# Substitutions in a nanobody against a putative pre-16S rRNA nuclease

The starting design is a 114-residue nanobody (VHH) modelled against a putative pre-16S rRNA nuclease from Mycoplasmatota. All structures and outcomes here are computed predictions, and none comes from an assay.

Target sequence: MRKLGLDLGNRTLGIALSDELGFLASGLETFRFEEKDFKSALDYTLKVIVQYNVDSVVLGLPKNMDGSLGEQANLTKEFKLDLERESNIKVILWDERLTSRMASNMMKSQNLKRKKRKKDIDKMAAIIILQGYLDSQG

Starting design: QVQLQESGGGLVQAGGSLRLSCAASGSFFSIALAGWYRQAPGKQREFVAISFRDRIEYAGSVKGRFTISRDNAKNTVYLQMNSLEPEDTAVYYCNVKTSFNDYWGQGTQVTVSA

A model of the two together, with the target as the first chain:
């Protein structure tokens, strides 16, 4: 079953999708919405879950530099609760601080200079979140 | 521009064997998910075999008969198909996938006669 990775910002939802066996995370898209209109992000996520037969969601949990939880983390937790209620699938919070080194390594190993577009960069966080989770499971 | 070059398809009698090859251009191959899918007439494209890092997985219908392997030095993924059956008749597609790109070959026909 496919896994979905999400990076929720105030205006953007970065979306990554795994292969059918949960080995590799690939960028799907960046969905844009009006500032803090998380209902739109939720509705779009529900559509993607049905379209790709997703069985679980990995949602990045942002933390302040000192490890504390700020406003964005609370909004993310609210989004998780809404998504679980509406979809009946498990949503896993994934600490985004665990993905910083992976982001740097991914950019180096992928050699994406000429192919890199702004929308590809926007998807990178979701890919790293999902791949980090997938790697922890195997 | 990445290109996938498939070869090795053809006509074979039931019980026979074929080996498909897919050569990829580009330096990313060693970190990519490489695999094979197939599509029979009137059916959806279906998973056959995937290789990623040290992980390999097969569709239940081909397990024990088909073997996926890869040669990272040649940027090539292979599908050894043994004990072929008429129901294996399909167009076989090579797929090479990275975090940012999803590449597909043009397909190669495999026909297994009774």
């Amino acid at each position: 079953m496919r896994k979905l990775g999400l990076d929720l910002g105030n205006r953007t939802l970065g979306i990554a999708l795994s292969d059918e066996l949960g080995f590799l995370a690939s960028g799907l898209e960046t969905f844009r919405f009006e500032e803090k209109d998380f209902k739109s992000a939720l509705d779009y996520t529900l559509k993607v879950i049905v379209q790709y037969n997703v069985d679980s969601v990995v949602l990045g949990l942002p933390k302040n530099m000192d490890g504390s939880l700020g406003e964005q983390a609370n909004l993310t937790k609210e989004f998780k609760l809404d998504l679980e209620r509406e979809s009946n699938i498990k949503v896993i919070l994934w600490d985004e601080r665990l993905t910083s080194r992976m982001a740097s390594n991914m950019m180096k190993s992928q050699n994406l200079k000429r192919k890199k577009r702004k929308k590809d960069i926007d998807k990178m966080a979701a890919i790293i979140i999902l791949q980090g989770y997938l790697d922890s499971q195997g | 521009q990445v290109q996938l070059q498939e070869s090795g398809g053809g006509l074979v009698q039931a019980g026979g064997s074929l080996r498909l090859s897919c050569a990829a251009s580009g330096s990313f191959f060693s970190i990519a998910l490489a695999g094979w899918y197939r599509q029979a007439p009137g059916k959806q494209r279906e998973f056959v075999a995937i290789s990623f890092r040290d992980r390999i997985e097969y569709a239940g219908s081909v397990k024990g008969r088909f073997t996926i392997s890869r040669d990272n030095a040649k940027n090539t993924v292979y599908l050894q198909m043994n004990s072929l059956e008429p129901e294996d008749t399909a167009v076989y597609y090579c797929n090479v996938k990275t975090s940012f790109n999803d590449y597909w070959g043009q397909g190669t026909q495999v026909t297994v006669s009774a």

Numbering runs sequentially along each chain and follows no antibody scheme.

The binder's CDR2 and nearby framework cover a target loop bearing Leu21, Phe23 and Leu24, while binder Arg53 forms a salt bridge with target Asp135. CDR3 hydrogen-bonds along the target strand from Ala25 to Gly27 and sets its Phe100 against helical target residues, including Met106 and Ile127. CDR1 touches both the loop and a helix. Each mutant is built on, and compared with, the best design so far, called the working design.

## CDR2 and the target loop

Isoleucine 50 to phenylalanine with glutamate 57 to methionine: likely a poorer binder than the starting design. Both original CDR2 residues rest on target Leu21, and Ile50 also meets Phe23. The mutant has no reliable pose, so crowding by the new ring is only a possibility.

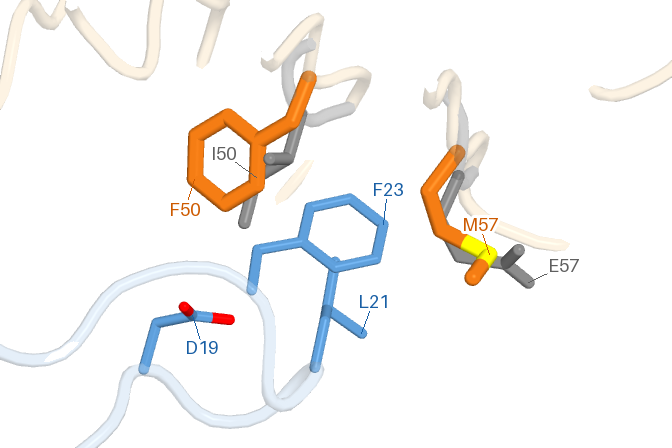
Isoleucine 50 to phenylalanine and glutamate 57 to methionine near target Asp19, Leu21 and Phe23, with old side chains gray, new ones orange and target residues blue. Each close-up shows one of several predicted models, with close polar atoms joined by dashes; only those that persist from model to model count as bonds in the text.

My guess is that phenylalanine 52 to leucine with arginine 53 to serine greatly weakens predicted binding. Phe52 lies against target Phe23 and Leu24, and serine cannot reproduce the salt bridge from Arg53 to target Asp135. The complex is too uncertain to show which change matters.

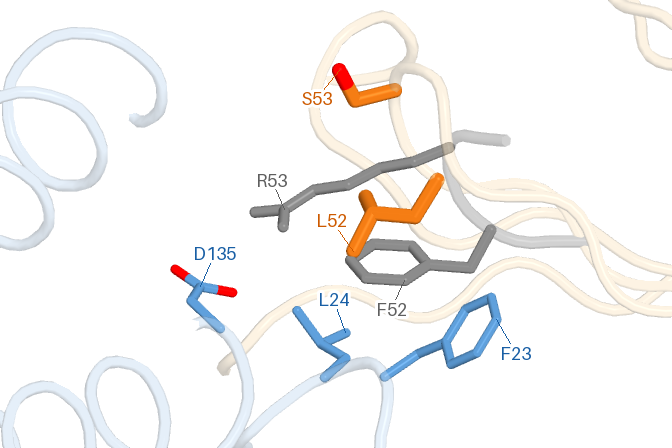
Phenylalanine 52 to leucine and arginine 53 to serine, with target Phe23, Leu24 and Asp135.

With arginines 53 and 55 both changed to phenylalanine, predicted binding falls far below the working design's. Two positive charges go, one paired with target Asp135 and the other on a side chain lying against target Phe23. No dependable pose emerges, but rings may be poor replacements near an acidic residue.

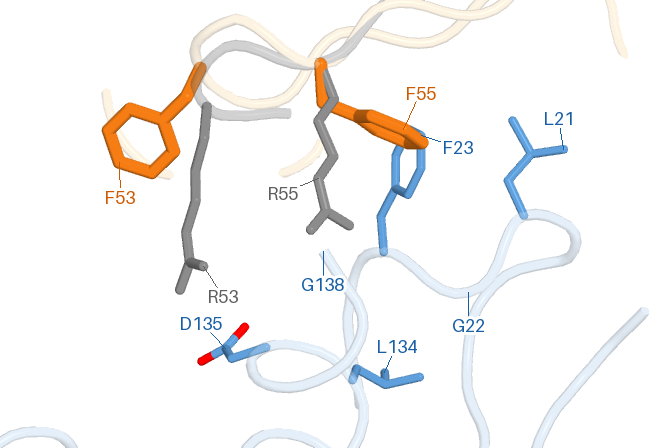
Arginines 53 and 55 to phenylalanine, laid onto the earlier pose, near target Leu21, Phe23 and Asp135.

## CDR1 and CDR3 against the helices and strand

What isoleucine 31 to histidine with leucine 33 to tryptophan does is sharply reduce predicted binding. In CDR1, Ile31 touches target Ser109 and Gln110, and Leu33 sits on target Asp19 and Leu24. The mutant cannot be placed with confidence, perhaps because tryptophan needs more room than the loop offers.

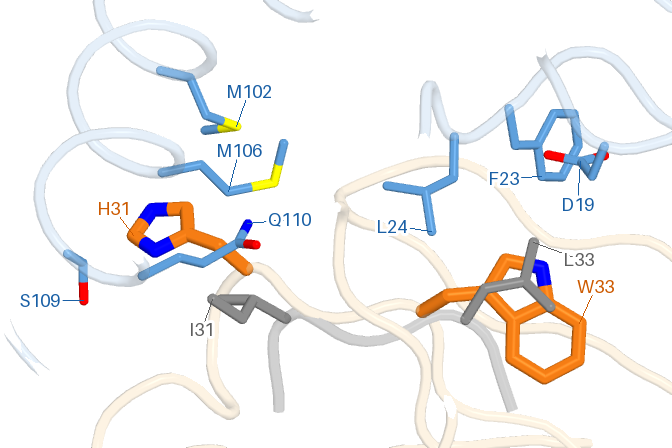
Isoleucine 31 to histidine and leucine 33 to tryptophan, with target Asp19, Leu24, Ser109 and Gln110.

Versus the working design, a mutant combining phenylalanine 29 to aspartate, serine 99 to tyrosine and phenylalanine 100 to tryptophan is predicted to bind better. Tyr99 gives up serine's hydrogen bond to the backbone of target Ala25, but keeps the backbone bond to Gly27 and the contact with Ile127. It also reaches target Leu24, Met106 and Gln131.

Trp100 trades target Leu112 for Met124, while position 29 in CDR1 makes no lasting contact in either form. Larger rings plausibly cover this mostly nonpolar surface better, though this mutant cannot apportion credit. All three substitutions enter the working design.

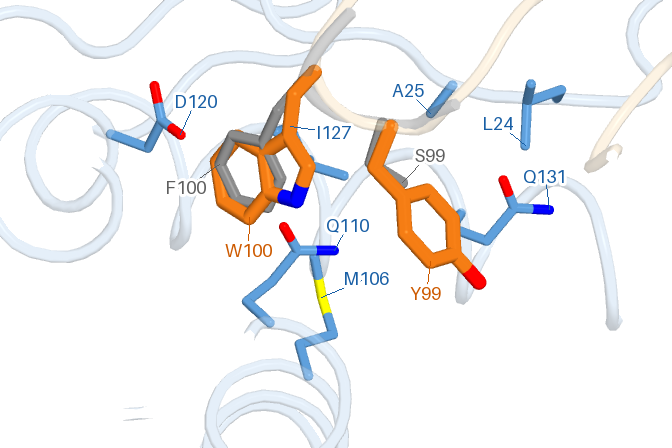
Serine 99 to tyrosine and phenylalanine 100 to tryptophan among target Leu24, Met106, Ile127 and Gln131.

Isoleucine 31 to proline with aspartate 102 to asparagine: likely a better binder than the working design. By now Ile31 has no consistent target contact, and Pro31 only grazes target Leu24. Binder position 102, in CDR3, has no steady contact before or after. The contacts do not explain the gain, although proline might stiffen CDR1. Both substitutions are kept.

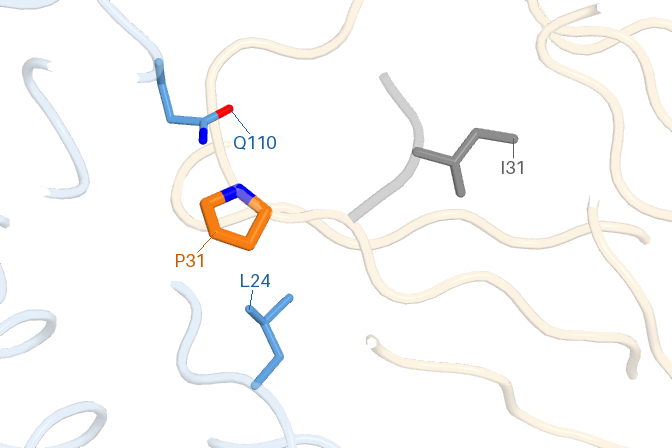
Isoleucine 31 to proline, with the old binder laid onto the new pose, near target Leu24 and Gln110.

I expect leucine 33 to lysine, arginine 53 to histidine and tyrosine 99 to aspartate together to weaken binding severely. Charges replace two side chains that lie on largely nonpolar target surface, Leu33 at Phe23 and Leu24, and Tyr99 at Leu24 and Ile127. Histidine is also a shorter, mostly neutral partner for target Asp135. Any of these could contribute, and no trustworthy pose separates them.

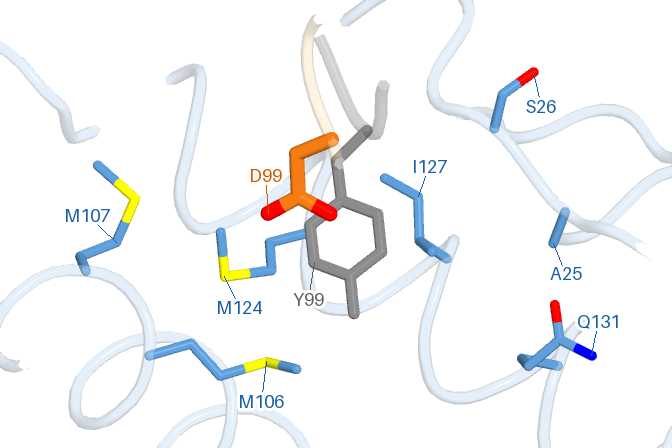
Tyrosine 99 to aspartate, with target Met106, Ile127 and Gln131.

The tyrosine 99 to serine mutant greatly underperforms the working design in predicted binding. Serine keeps the backbone bond to target Gly27 and still touches Ile127, but loses Leu24 and Gln131. New contacts from binder Pro31 and Arg53 to target Met102, and from binder Trp100 to target Lys123, do not compensate. This lone substitution isolates the tyrosine side chain, whose value probably lies in spanning the target's loop and helix.

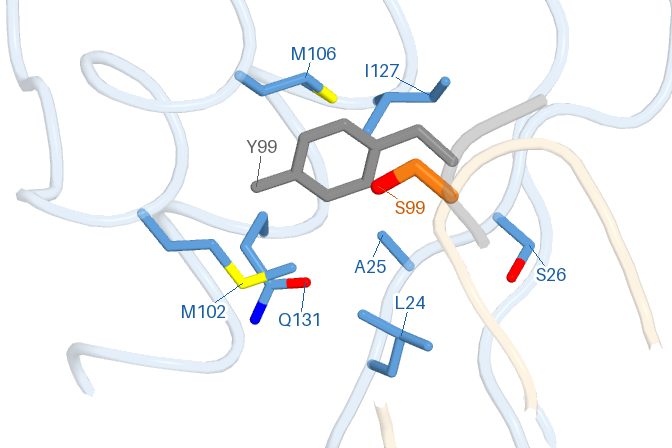
Tyrosine 99 to serine, with target Leu24, Ile127 and Gln131.

The effect of proline 31 to isoleucine with tyrosine 99 to alanine is a large drop in predicted binding. Ile31 reaches target Met102, and Ala99 touches target Met106 and Ile127 while holding the Gly27 backbone bond. Target Leu24 and Gln131 again lose their contact with position 99. The missing ring could account for the result, so the proline's share stays unknown.

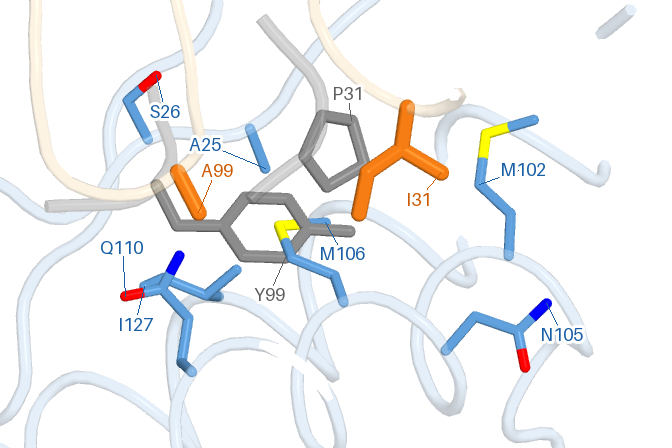
Tyrosine 99 to alanine and proline 31 to isoleucine, with target Met102, Met106 and Ile127.

## Around target Phe23 and Leu24

Versus the working design, the combination of isoleucine 50 to histidine, glutamate 57 to glutamine and lysine 97 to leucine is predicted to bind worse. His50 loses target Phe23 and only brushes Leu21, while Gln57 keeps glutamate's contacts with both. In CDR3, Leu97 settles onto target Asp19, Leu24 and Ser26, which lysine only skims. A polar ring at 50 may suit the hydrophobic loop poorly, or the charge lost near Asp19 may matter.

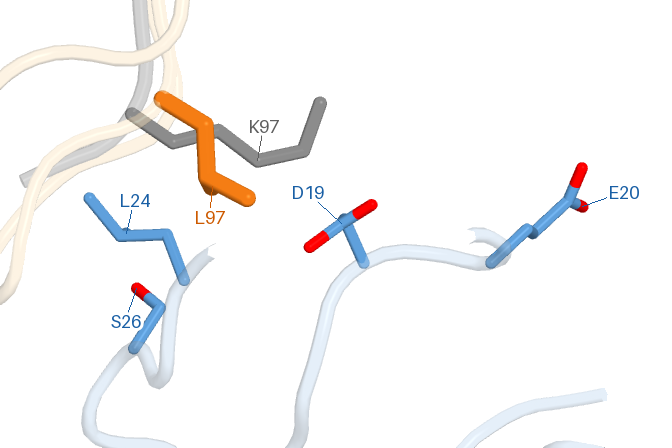
Lysine 97 to leucine, with target Asp19, Glu20, Leu24 and Ser26.

Leucine 33 to isoleucine, isoleucine 50 to leucine and threonine 98 to tryptophan: likely a far poorer binder than the working design. The first two keep their size but change their branching, at positions that both touch target Phe23. The third adds bulk where Thr98 makes a backbone hydrogen bond with target Ser26. With the pose unresolved, the cause remains open.

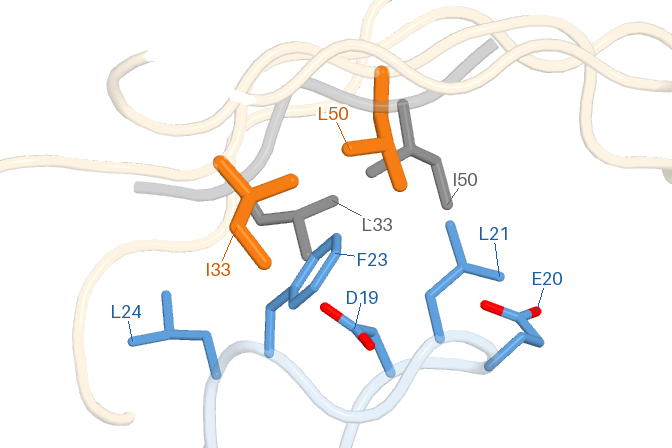
Leucine 33 to isoleucine and isoleucine 50 to leucine, near target Asp19, Leu21, Phe23 and Leu24.

My guess is that phenylalanine 52 to leucine, alone, leaves predicted binding about unchanged. Leu52 keeps target Phe23 but releases Leu24, which binder Pro31 now meets more fully. The salt bridge from binder Arg53 to target Asp135 also disappears, so it seems dispensable here. The earlier loss with Leu52 and Ser53 may stem from the serine, though the background differs. The working design keeps Phe52.

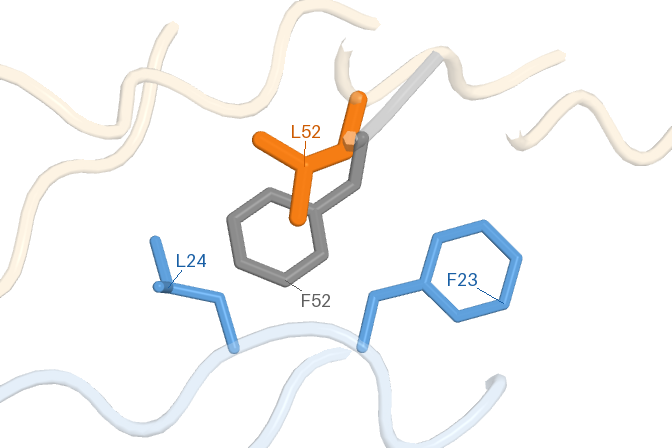
Phenylalanine 52 to leucine, with target Phe23 and Leu24.

## The CDR1 edge and the interface core

The mutant with phenylalanine 28 to methionine and serine 30 to arginine underperforms the working design in predicted binding. Binder position 28 has no stable contact either way, and Arg30 loses serine's faint touch on target Gln110. The salt bridge to target Asp135 goes too, but the previous mutant tolerates that. The contacts offer no clear explanation.

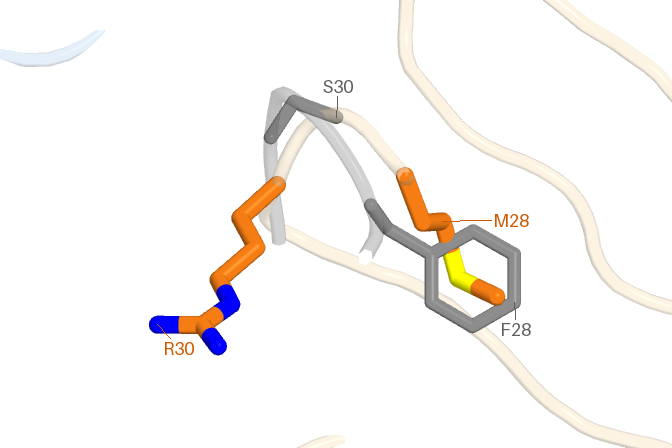
Phenylalanine 28 to methionine and serine 30 to arginine, with the old binder laid onto the new pose and no target residue close enough to draw.

What aspartate 29 to phenylalanine with tyrosine 99 to serine does is greatly reduce predicted binding. Phe29 loses a marginal contact with target Gln110, and binder Phe47 leaves target Leu21. Ser99 regains its hydrogen bond to the backbone of target Ala25, yet again misses Leu24 and Gln131. That bond appears no substitute for the ring. Since Ser99 alone is so costly, this says little about position 29.

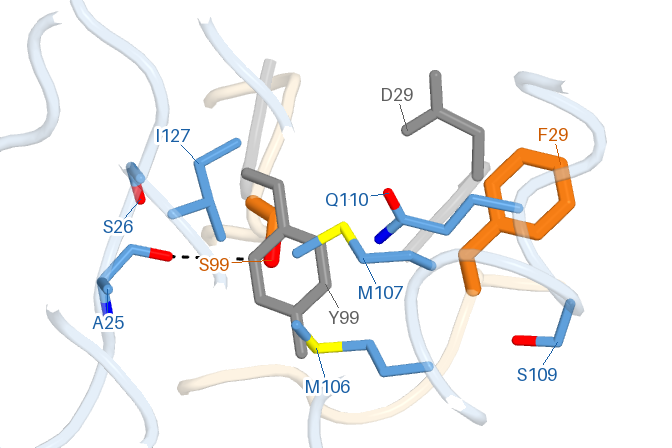
Tyrosine 99 to serine and aspartate 29 to phenylalanine, with target Ala25, Ser109, Gln110 and Ile127.

Versus the working design, isoleucine 50 to valine is predicted to bind better. Valine keeps target Phe23 and gives up Leu21, while binder Asp29 gains a backbone hydrogen bond with target Ser109. Trimming one carbon may let the nanobody seat more comfortably. That would fit the poorer mutants carrying phenylalanine, histidine or leucine here, although each has other changes. Val50 is kept.

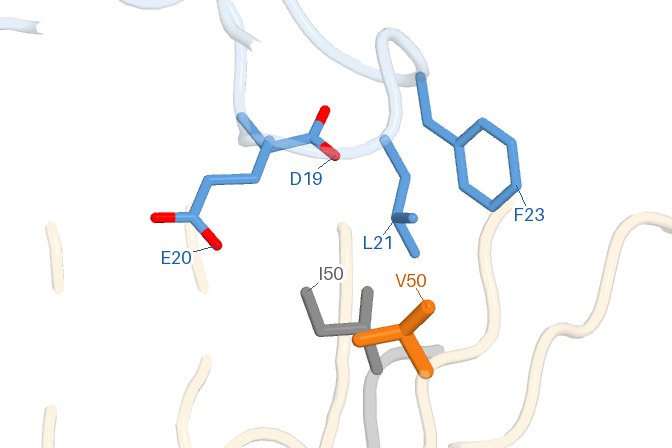
Isoleucine 50 to valine, with target Asp19, Glu20, Leu21 and Phe23.

## The final design and the target's preferences

The best design overall carries Asp29, Pro31, Val50, Tyr99, Trp100 and Asn102. It is predicted to bind far better than the start, with moderate confidence in its interface.

Final design: QVQLQESGGGLVQAGGSLRLSCAASGSFDSPALAGWYRQAPGKQREFVAVSFRDRIEYAGSVKGRFTISRDNAKNTVYLQMNSLEPEDTAVYYCNVKTYWNNYWGQGTQVTVSA

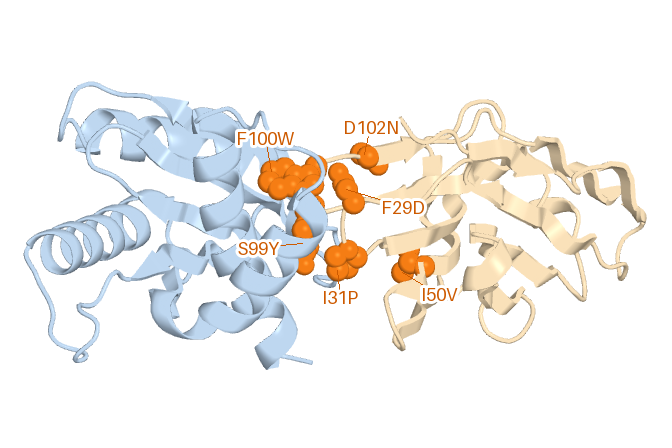
The final complex, with the target pale blue, the binder pale orange and side chains that differ from the start as orange spheres.

The predictions most clearly favor a large aromatic side chain at binder position 99, where tyrosine spans target Leu24, Met102, Met106, Ile127 and Gln131. Backbone bonds from binder positions 98 and 99 hold it along the target strand. Trp100 lies against the helices, and Asp29 ends up in a salt bridge with target Lys113, but neither is isolated as a cause of the gain.

Around target Phe23, the predictions favor compact hydrophobic residues: valine at binder position 50, phenylalanine or leucine at 52, and the original leucine at 33. Above all, they disfavor shrinking position 99. From mutants with several changes, they also caution against bulk at 33, 50 or 98, charge at 33 or 99, and replacing Arg53, even though its salt bridge is not always needed.